Engineer: How does an antibody grip a surface made mostly of loops, where acids and lysines lie among a few leucines and tryptophans? Burying those charges costs them their water. The target is NLR family CARD domain-containing protein 3-like from Montipora, possibly just one domain of it.

Target: MLDYLHLSWNKIDAAGAESLSEALKVNTCLTTLELSGNEIGSAGAESLSEALKVNTCLTTLDLGENLIDAAGSECLCEALKVNTCLTTLDLGENLIDAAGAECLSEALKVNTCLTTLHLRKNEIGSTGAESLSEALKVNTCLTALDLQWNKIDAAGAESLSEALKVNTCLTT

Starting antibody Fv: VH: EVQLVESGGGLVQPGGSLRLSCAASGFTSSNLKSHWVRQAPGKGLEWVASISLGSGYTYYADSVKGRFTISADTSKNTAYLQMNSLRAEDTAVYYCARDSDEIDGVDIMYYWGQGTLVTVSS VL: DIQMTQSPSSLSASVGDRVTITCRASQSSATWLAWYQQKPGKAPKLLIYSIIRLASGVPSRFSGSRSGTDFTLTISSLQPEDFATYYCQQSEDNLFTFGQGTKVEIK

Predicted structure:
């Protein structure tokens, strides 16, 4: 049985993501799905999020560089609030802004499974870093948070520093 | 509300110097960049230099490195471009541009001035 | 250093036409791309940033998209005020590069 599917750097769009999502809803073997560098978009992220709400096998999902914005981030956040299997989510090089970071923050406050979240090269900014800092004050599961190249300034760094005074899980 | 006004352009001989100014109003964020972009007559846009107003770091196009210096005086809300060792190919309209206070997390040339003409000619 | 190849260099179109302009990046991933409009004698105006996002006040007939290293500006139904020159602009590592421009003219 296939437990790893590497589809990065293809031309998978929202329709392709919808097809994969239907398969994920019934598949019980696949643990790793790599979709970076495709054209999934926020509509495709919505479809994959519906699958994540019911899939119990997938532990690693790479959605890097797929034009996912705050709307797609919101959908993924709703899935993360109920999913108990995903441990690694890569959303690097997307279009996630402060609003998307706020949604992710709300999900991280209740999710107990995700250990690694990559958000490198998004548009989070200091406002988004502040939102994530609030989640880090209560989240006890996340061990790695990658915020490289998000235009976080001194105000954002201060917020993250305040969260690190109480968070004992993150090894950033 | 937000305005950028360039000044300091003019006619100068090759090898000469000019200092351009970009006076800004309505900006408050420390995470903004100020930019200079030029356009030679009948040609396209060419990025020249940028400065991060918060950190003071500066960035230059290869075509102007060593000759041009971008700077800013945040107390006057003004950016400058010192242009030395000017050449005929530096002849252009010089625009200043700035990032938006309202869009965090992205470097974009959101606001533009009207441009100031620099002519380098014998 | 990412080079941007913009095509076409000019095009003629009528009001109501669908117009597409393409910028091709020299490398496989160029994540922060913007589109600008410039009318003769005027400063450039930002249309689209972050590949797909409309700047404030920009009509919805403008849209941006990406397929691989090809970035496209689309005007779904050309209006009289849209005859202008359009530039793509990419930024990476605090350096900025403009495409050479596309002039959209009245047919």
């Amino acid at each position: 049985m296939l437990d790893y599917l590497h589809l990065s750097w293809n031309k998978i769009d929202a329709a392709g993501a919808e097809s994969l999502s239907e398969a994920l809803k019934v598949n019980t073997c696949l643990t790793t799905l790599e979709l970076s560098g495709n054209e999934i978009g926020s509509a495709g992220a919505e479809s994959l999020s519906e699958a994540l709400k019911v899939n119990t096998c997938l532990t690693t999902l790479d959605l890097g560089e797929n034009l996912i914005d705050a709307a797609g981030s919101e959908c993924l956040c709703e899935a993360l609030k109920v999913n108990t299997c995903l441990t690694t989510l890569d959303l690097g090089e997307n279009l996630i802004d402060a609003a998307g970071a706020e949604c992710l923050s709300e999900a991280l406050k209740v999710n107990t499974c995700l250990t690694t979240l990559h958000l490198r090269k998004n548009e989070i900014g200091s406002t988004g870093a502040e939102s994530l800092s609030e989640a880090l004050k209560v989240n006890t599961c996340l061990t790695a948070l990658d915020l490289q190249w998000n235009k976080i300034d001194a105000a954002g760094a201060e917020s993250l520093s305040e969260a690190l005074k109480v968070n004992t899980c993150l090894t950033t | 509300e937000v305005q950028l006004v360039e000044s300091g352009g003019g006619l100068v001989q090759p090898g000469g110097s000019l200092r351009l100014s970009c006076a800004a109003s309505g900006f408050t964020s420390s995470n903004l960049k100020s930019h200079w972009v030029r356009q030679a007559p009948g040609k396209g846009l060419e990025w020249v230099a940028s400065i991060s107003l918060g950190s003071g770091y500066t960035y230059y196009a290869d075509s102007v490195k060593g000759r041009f210096t971008i700077s800013a005086d945040t107390s006057k809300n003004t950016a400058y471009l010192q242009m030395n060792s000017l050449r005929a190919e530096d002849t252009a309209v010089y625009y200043c541009a700035r990032d938006s206070d309202e869009i965090d997390g992205v470097d974009i040339m959101y606001y533009w001035g009207q441009g100031t003409l620099v002519t380098v000619s014998s | 250093d990412i080079q941007m190849t913009q095509s076409p260099s000019s095009l003629s179109a009528s009001v109501g036409d669908r117009v597409t302009i393409t910028c091709r990046a020299s490398q496989s991933s160029a994540t922060w791309l913007a589109w600008y409009q410039q009318k003769p004698g005027k400063a450039p105006k930002l249309l689209i940033y972050s590949i797909i996002r409309l700047a404030s006040g920009v009509p919805s007939r403008f849209s941006g998209s990406r397929s691989g290293t090809d970035f496209t500006l689309t005007i779904s139904s050309l209006q009289p005020e849209d005859f202008a020159t359009y530039y793509c602009q990419q930024s990476e590592d605090n350096l900025f590069t403009f495409g050479q421009g596309t002039k959209v003219e009245i047919k």

Analyst: Every structure and outcome here is computed, and none rests on a binding measurement. Numbering runs sequentially along each chain. Residues marked heavy or light are the antibody's, and the starting design is the current lead until a variant beats it.

Engineer: With light p.Ser29Phe + p.Arg53Val, how would the antibody fare?

Analyst: Predicted binding is worse. Light Arg53, in CDR-L2, forms salt bridges with target Asp97 and Glu123 and hydrogen-bonds to the Leu95 backbone, which valine's side chain cannot do. Light Ser29 only grazes target Glu65 and Glu93, unpromising neighbours for phenylalanine. The variant has no reliable pose, and either change could be responsible.

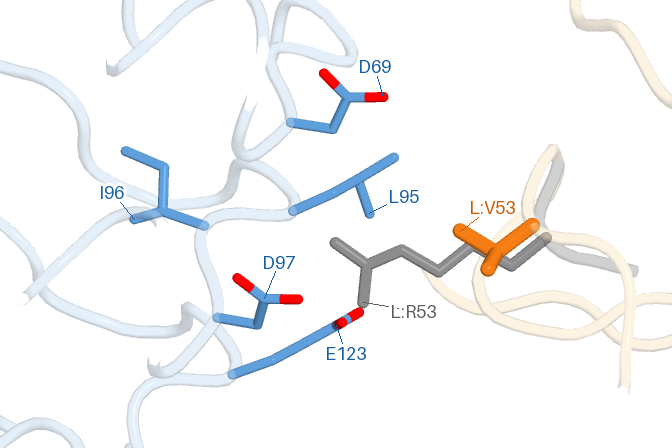
Light p.Arg53Val near target Leu95, Asp97 and Glu123, with the old side chain gray, the new one orange and target residues blue. Each close-up shows one of several predicted models, with close polar atoms joined by dashes; the text follows the consensus of the predictions, so the two can differ.

Engineer: Does light p.Ser50Asn hold the target more firmly than the current lead?

Analyst: No, less firmly, by prediction. Light Ser50, in CDR-L2, hydrogen-bonds to target Glu123. Asparagine can donate hydrogen bonds too, yet the variant finds no dependable placement. Its larger amide may not fit where the hydroxyl does.

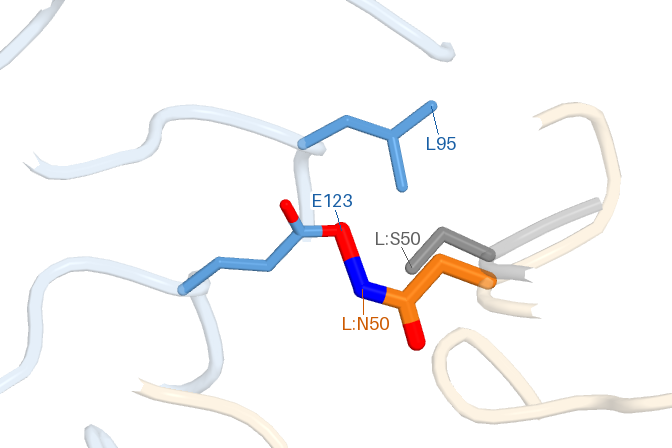
Light p.Ser50Asn beside target Leu95 and Glu123.

Engineer: What would you anticipate from heavy p.Gly105Leu + p.Asp107Tyr?

Analyst: A predicted decline. Both sit in CDR-H3, where heavy Gly105 skims target Asn122, Glu123, Gly125, Asn150 and Lys151, and heavy Asp107 packs against Lys151 in a salt bridge. The pose becomes uncertain. Added bulk, lost charge or both could explain that.

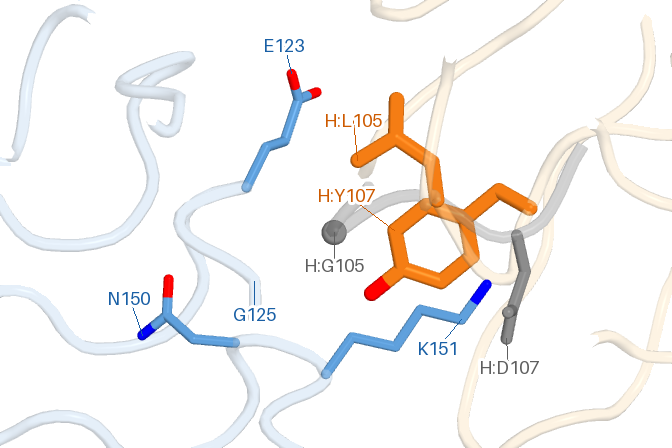
Heavy p.Gly105Leu + p.Asp107Tyr laid onto the earlier pose, with target Glu123, Gly125, Asn150 and Lys151.

Engineer: Does light p.Ser29Ala + p.Trp32Asp retain, exceed or fall short of the lead's binding?

Analyst: It is predicted to fall short, with no settled pose. In CDR-L1, light Ser29 loses its hydroxyl, and light Trp32 gives up a glancing contact with target Lys121, Asn122, Glu123 and Trp149. Aspartate might be repelled by Glu123, but the two effects cannot be separated.

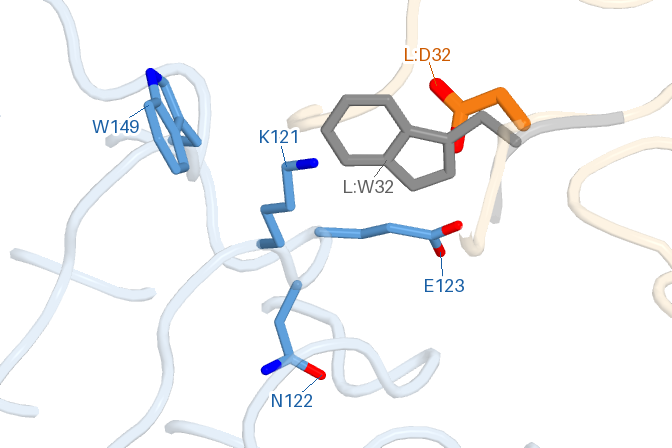
Light p.Trp32Asp near target Lys121, Asn122, Glu123 and Trp149.

Engineer: Is it true that heavy p.Asp104Glu leaves binding unaffected?

Analyst: No, predicted binding rises, and this becomes the current lead. Both acids, in CDR-H3, rest against target Gly125 and hydrogen-bond to the backbone of Ser126 and Thr127 and to the Thr127 side chain. Backbone amides at the start of a helix suit a carboxylate. The unchanged contacts don't explain the gain, though the extra methylene may ease the reach.

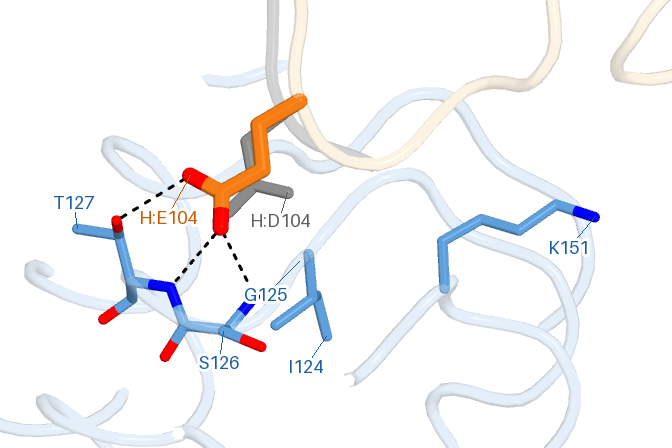
Heavy p.Asp104Glu with target Gly125, Ser126 and Thr127.

Engineer: Were the lead to carry light p.Ser28Trp, how would it fare?

Analyst: Likely on par, so the serine stays. Light Ser28, in CDR-L1, lies against target Trp9. Tryptophan keeps that contact and adds packing and a hydrogen bond with target Glu65. The cost of burying part of an acid may offset the extra contact.

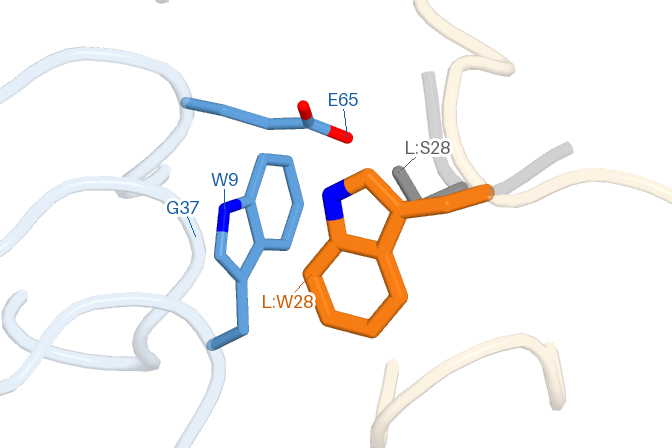
Light p.Ser28Trp near target Trp9, Gly37 and Glu65.

Engineer: Does light p.Asp93Glu give a firmer hold?

Analyst: Yes, the predicted hold is firmer, and the change is carried forward. This CDR-L3 residue packs against target Trp149 before and after. Glutamate offers more aliphatic surface to the ring, but no new contact accounts for the improvement.

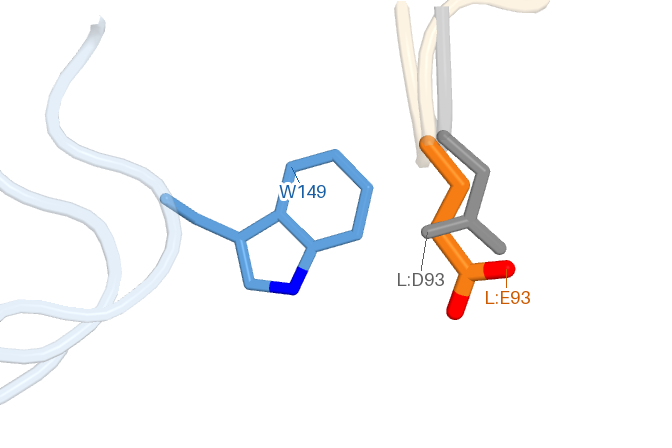
Light p.Asp93Glu beside target Trp149.

Engineer: What do you expect from heavy p.Gly105Ala?

Analyst: A large predicted decline. Heavy Gly105 makes only faint contact with the target loops around Glu123 and Lys151, yet a single methyl group leaves no trustworthy pose. Together with the leucine variant, this suggests that CDR-H3 either has no room here or needs a backbone shape that favors glycine.

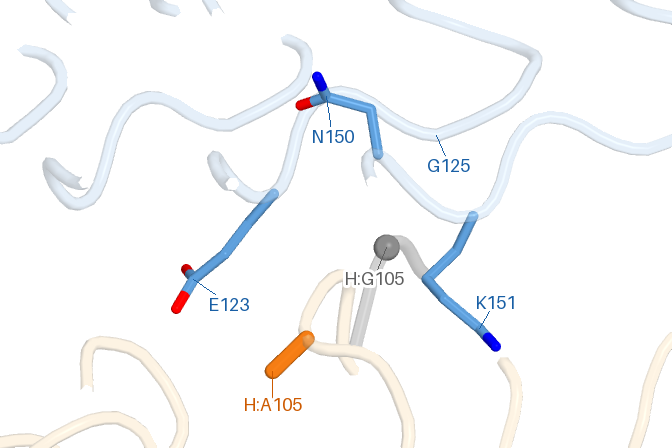
Heavy p.Gly105Ala laid onto the earlier pose, with target Glu123, Gly125, Asn150 and Lys151.

Engineer: Does light p.Ser50Lys match, exceed or fall short of the lead?

Analyst: It falls far short in prediction. Lysine could in principle turn the serine's hydrogen bond with target Glu123 into a salt bridge, but no convincing complex emerges. As with asparagine, size is the likely obstacle, whatever the charge.

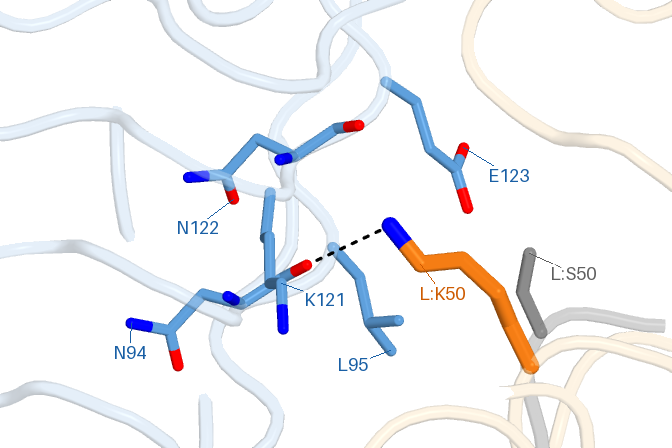
Light p.Ser50Lys among target Leu95, Lys121, Asn122 and Glu123.

Engineer: Would heavy p.Ile108Val + light p.Trp32Arg leave binding unaffected?

Analyst: Yes, essentially, as modelled, so neither is adopted here. Heavy position 108, in CDR-H3, has no lasting target contact either way. Light Trp32 in this lead packs against target Lys121 and Trp149, whereas arginine hydrogen-bonds to the backbone of Asn122 and Trp149. Light Thr31 gains packing with target Glu93, while heavy Val106 loses it with Glu123. The exchanges appear to balance.

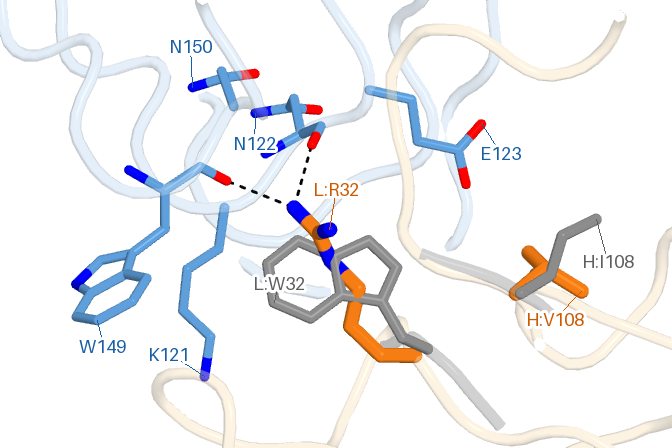
Light p.Trp32Arg + heavy p.Ile108Val, with target Lys121, Asn122, Glu123 and Trp149.

Engineer: How would the lead fare with light p.Ser50Thr + p.Asn94Ser?

Analyst: Likely far worse. Light Thr50 keeps the hydrogen bond to target Glu123 and adds packing against it. In CDR-L3, light Asn94 brushes target Trp149 and Lys151, while the shorter serine brushes only Trp149. These small differences don't explain so large a drop.

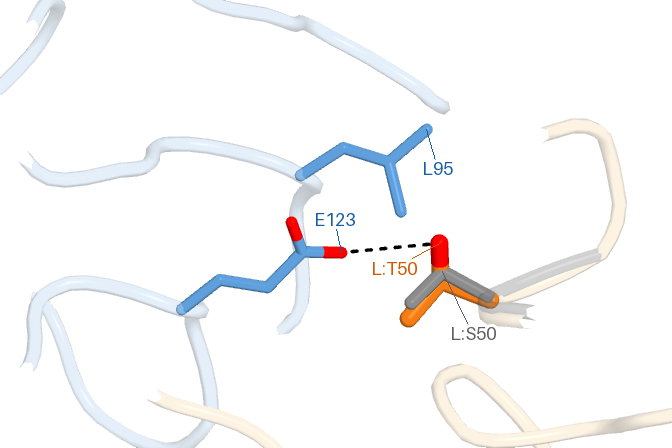
Light p.Ser50Thr near target Leu95 and Glu123.

Engineer: Is the target held more firmly with light p.Ser50Thr alone?

Analyst: No, predicted binding is weaker. Threonine again bonds to and presses against target Glu123, but heavy Val106 loses its packing with that residue, and light Trp32 loses target Lys121 and Trp149. The added methyl probably nudges the interface apart. The pair fared worse still, which suggests that light p.Asn94Ser also costs something, at least alongside threonine.

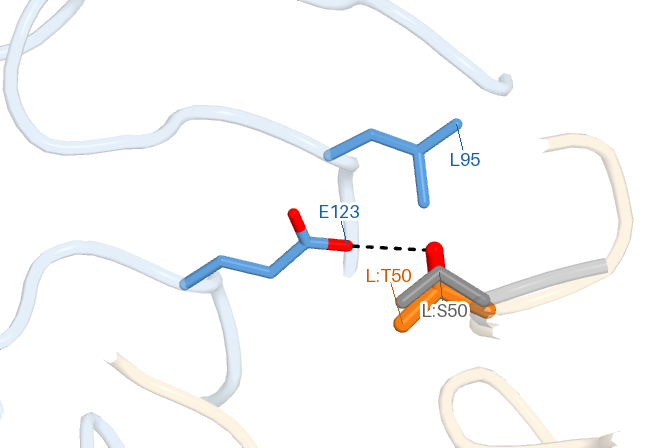
Light p.Ser50Thr with target Leu95 and Glu123.

Engineer: What outcome would you anticipate for light p.Trp32Arg + p.Arg53Lys?

Analyst: A predicted improvement, and both enter the current lead. Light Arg32 trades the tryptophan's packing for a hydrogen bond to the target Asn122 backbone and a salt bridge with Glu123. Light Lys53 keeps the arginine's bonds to Glu123 and the Leu95 backbone, and also packs against Leu95.

Elsewhere, the light Gly68 backbone gains a hydrogen bond to target Glu39, light Arg66 loses one to the Glu65 backbone, and heavy Glu104 loses its packing with Gly125. Two cations plausibly suit this acidic patch, but light Arg32 brought no gain with a different partner, so the credit stays with the pair.

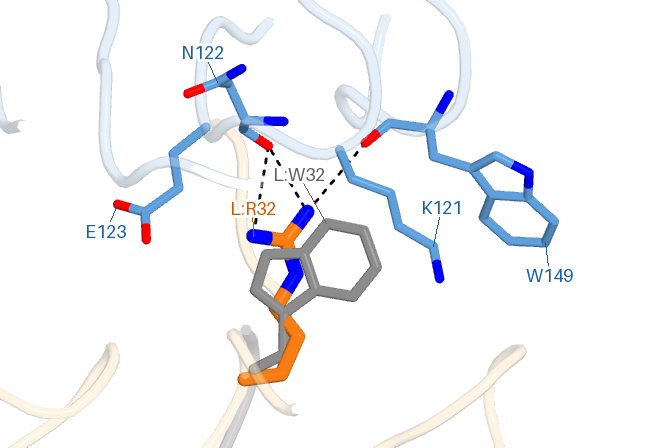
Light p.Trp32Arg with target Lys121, Asn122, Glu123 and Trp149.

Engineer: Does light p.Glu92Asp retain, exceed or fall short of that binding?

Analyst: It is predicted to retain it, and the lead keeps glutamate. Neither acid at this CDR-L3 position touches the target consistently, so shortening it seems to sacrifice little.

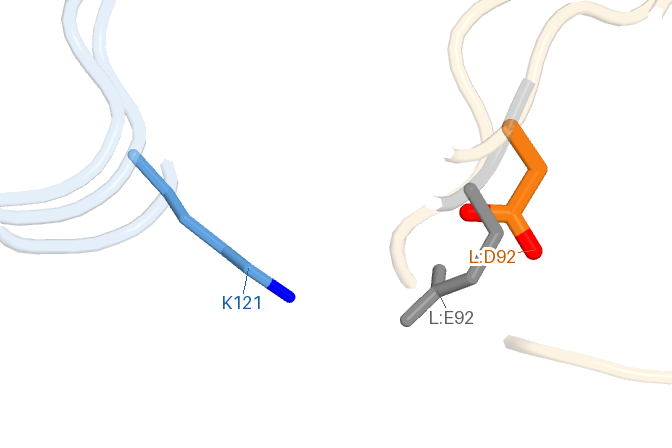
Light p.Glu92Asp near target Lys121.

Engineer: Is binding unaffected by light p.Thr31Ser + p.Glu92Asp?

Analyst: Yes, predicted binding is about the same, and the lead stands. In this lead, light Thr31 of CDR-L1 just grazes target Glu93 and Leu95, and serine grazes only Leu95. Light position 92 again has no stable contact. The threonine's methyl appears to contribute little.

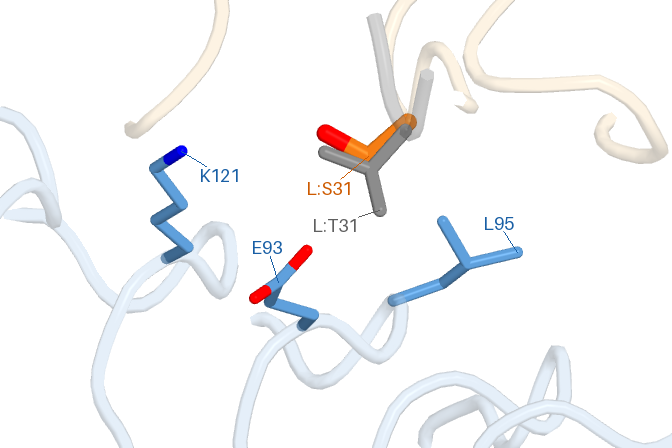
Light p.Thr31Ser near target Glu93, Leu95 and Lys121.

Engineer: Were the lead to carry heavy p.Leu53Val + light p.Ser91Glu, how would it do?

Analyst: Likely better, and both are carried forward. Heavy position 53, in CDR-H2, has no persistent target contact with either residue. In CDR-L3, light Ser91 has none either, but glutamate reaches target Lys151 and forms a salt bridge. Heavy Glu104 regains its packing with target Gly125.

Light Arg32 loses its bridge to target Glu123 and packs against Lys151, bringing like charges close, which the new acid may cushion. The new salt bridge is the likeliest source of the gain, though no variant isolates it.

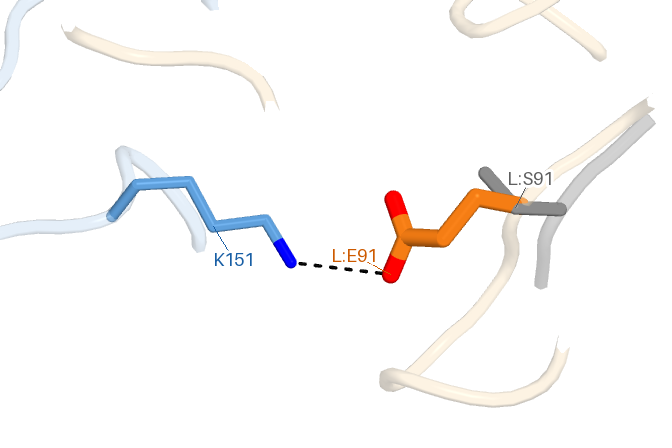
Light p.Ser91Glu with target Lys151.

Engineer: On this lead, does light p.Ser50Lys bind more firmly?

Analyst: No, far less firmly in prediction. The serine's hydrogen bond to target Glu123 again gives way to an unresolved pose. The altered surroundings apparently make no more room for a long side chain.

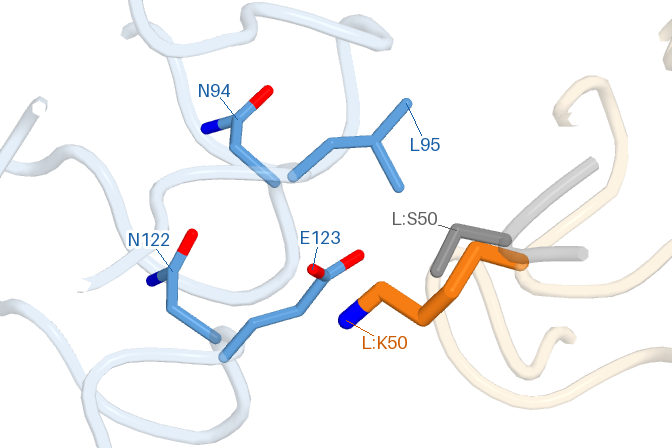
Light p.Ser50Lys among target Leu95, Asn122 and Glu123.

Engineer: Which design comes out best overall?

Analyst: The one carrying heavy p.Leu53Val + p.Asp104Glu and light p.Trp32Arg + p.Arg53Lys + p.Ser91Glu + p.Asp93Glu. Its modelled interface is confident, and it is predicted to bind far better than the start.

Final design: VH: EVQLVESGGGLVQPGGSLRLSCAASGFTSSNLKSHWVRQAPGKGLEWVASISVGSGYTYYADSVKGRFTISADTSKNTAYLQMNSLRAEDTAVYYCARDSDEIEGVDIMYYWGQGTLVTVSS VL: DIQMTQSPSSLSASVGDRVTITCRASQSSATRLAWYQQKPGKAPKLLIYSIIKLASGVPSRFSGSRSGTDFTLTISSLQPEDFATYYCQQEEENLFTFGQGTKVEIK

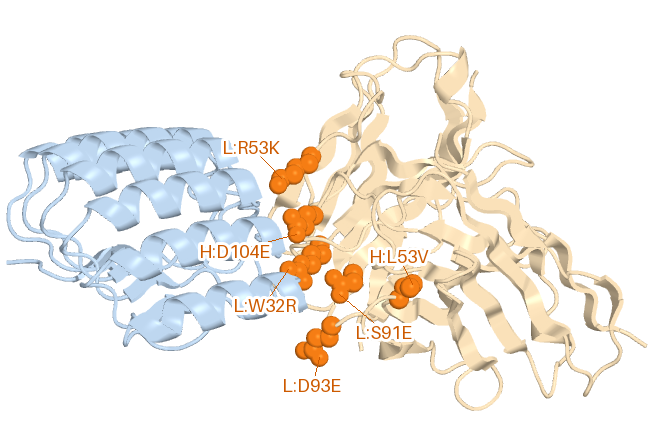
The whole final complex, with the target pale blue, the antibody pale orange and side chains that differ from the start as orange spheres.

Engineer: So what does this target want from a binder?

Analyst: The predictions favor charged and polar partners of closely matched size. Target Lys151 takes two acids, heavy Asp107 and light Glu91, plus a hydrogen bond from light Asn94. The helix start at target Ser126 and Thr127 prefers glutamate to aspartate at heavy 104, and so does light 93, near target Trp149. Target Glu123 takes a small hydroxyl at light 50, a cation at light 53 and packing from heavy Val106, while light Arg32 bonds to the nearby target backbone.

Light Ile51 and Ile52 cover target Leu67 and Leu95, and framework light Arg66 and Ser67 engage target Glu65 and Glu39, though no variant probes those four. In the final model, light Glu92 also pairs with target Lys121, so its earlier tolerance may no longer hold.

The predictions argue most clearly against enlarging heavy Gly105 or light Ser50, even by a methyl group. They also discourage removing the charge at light 53 or heavy 107, or placing an acid at light 32, although each of those comes with a second change that may share the blame.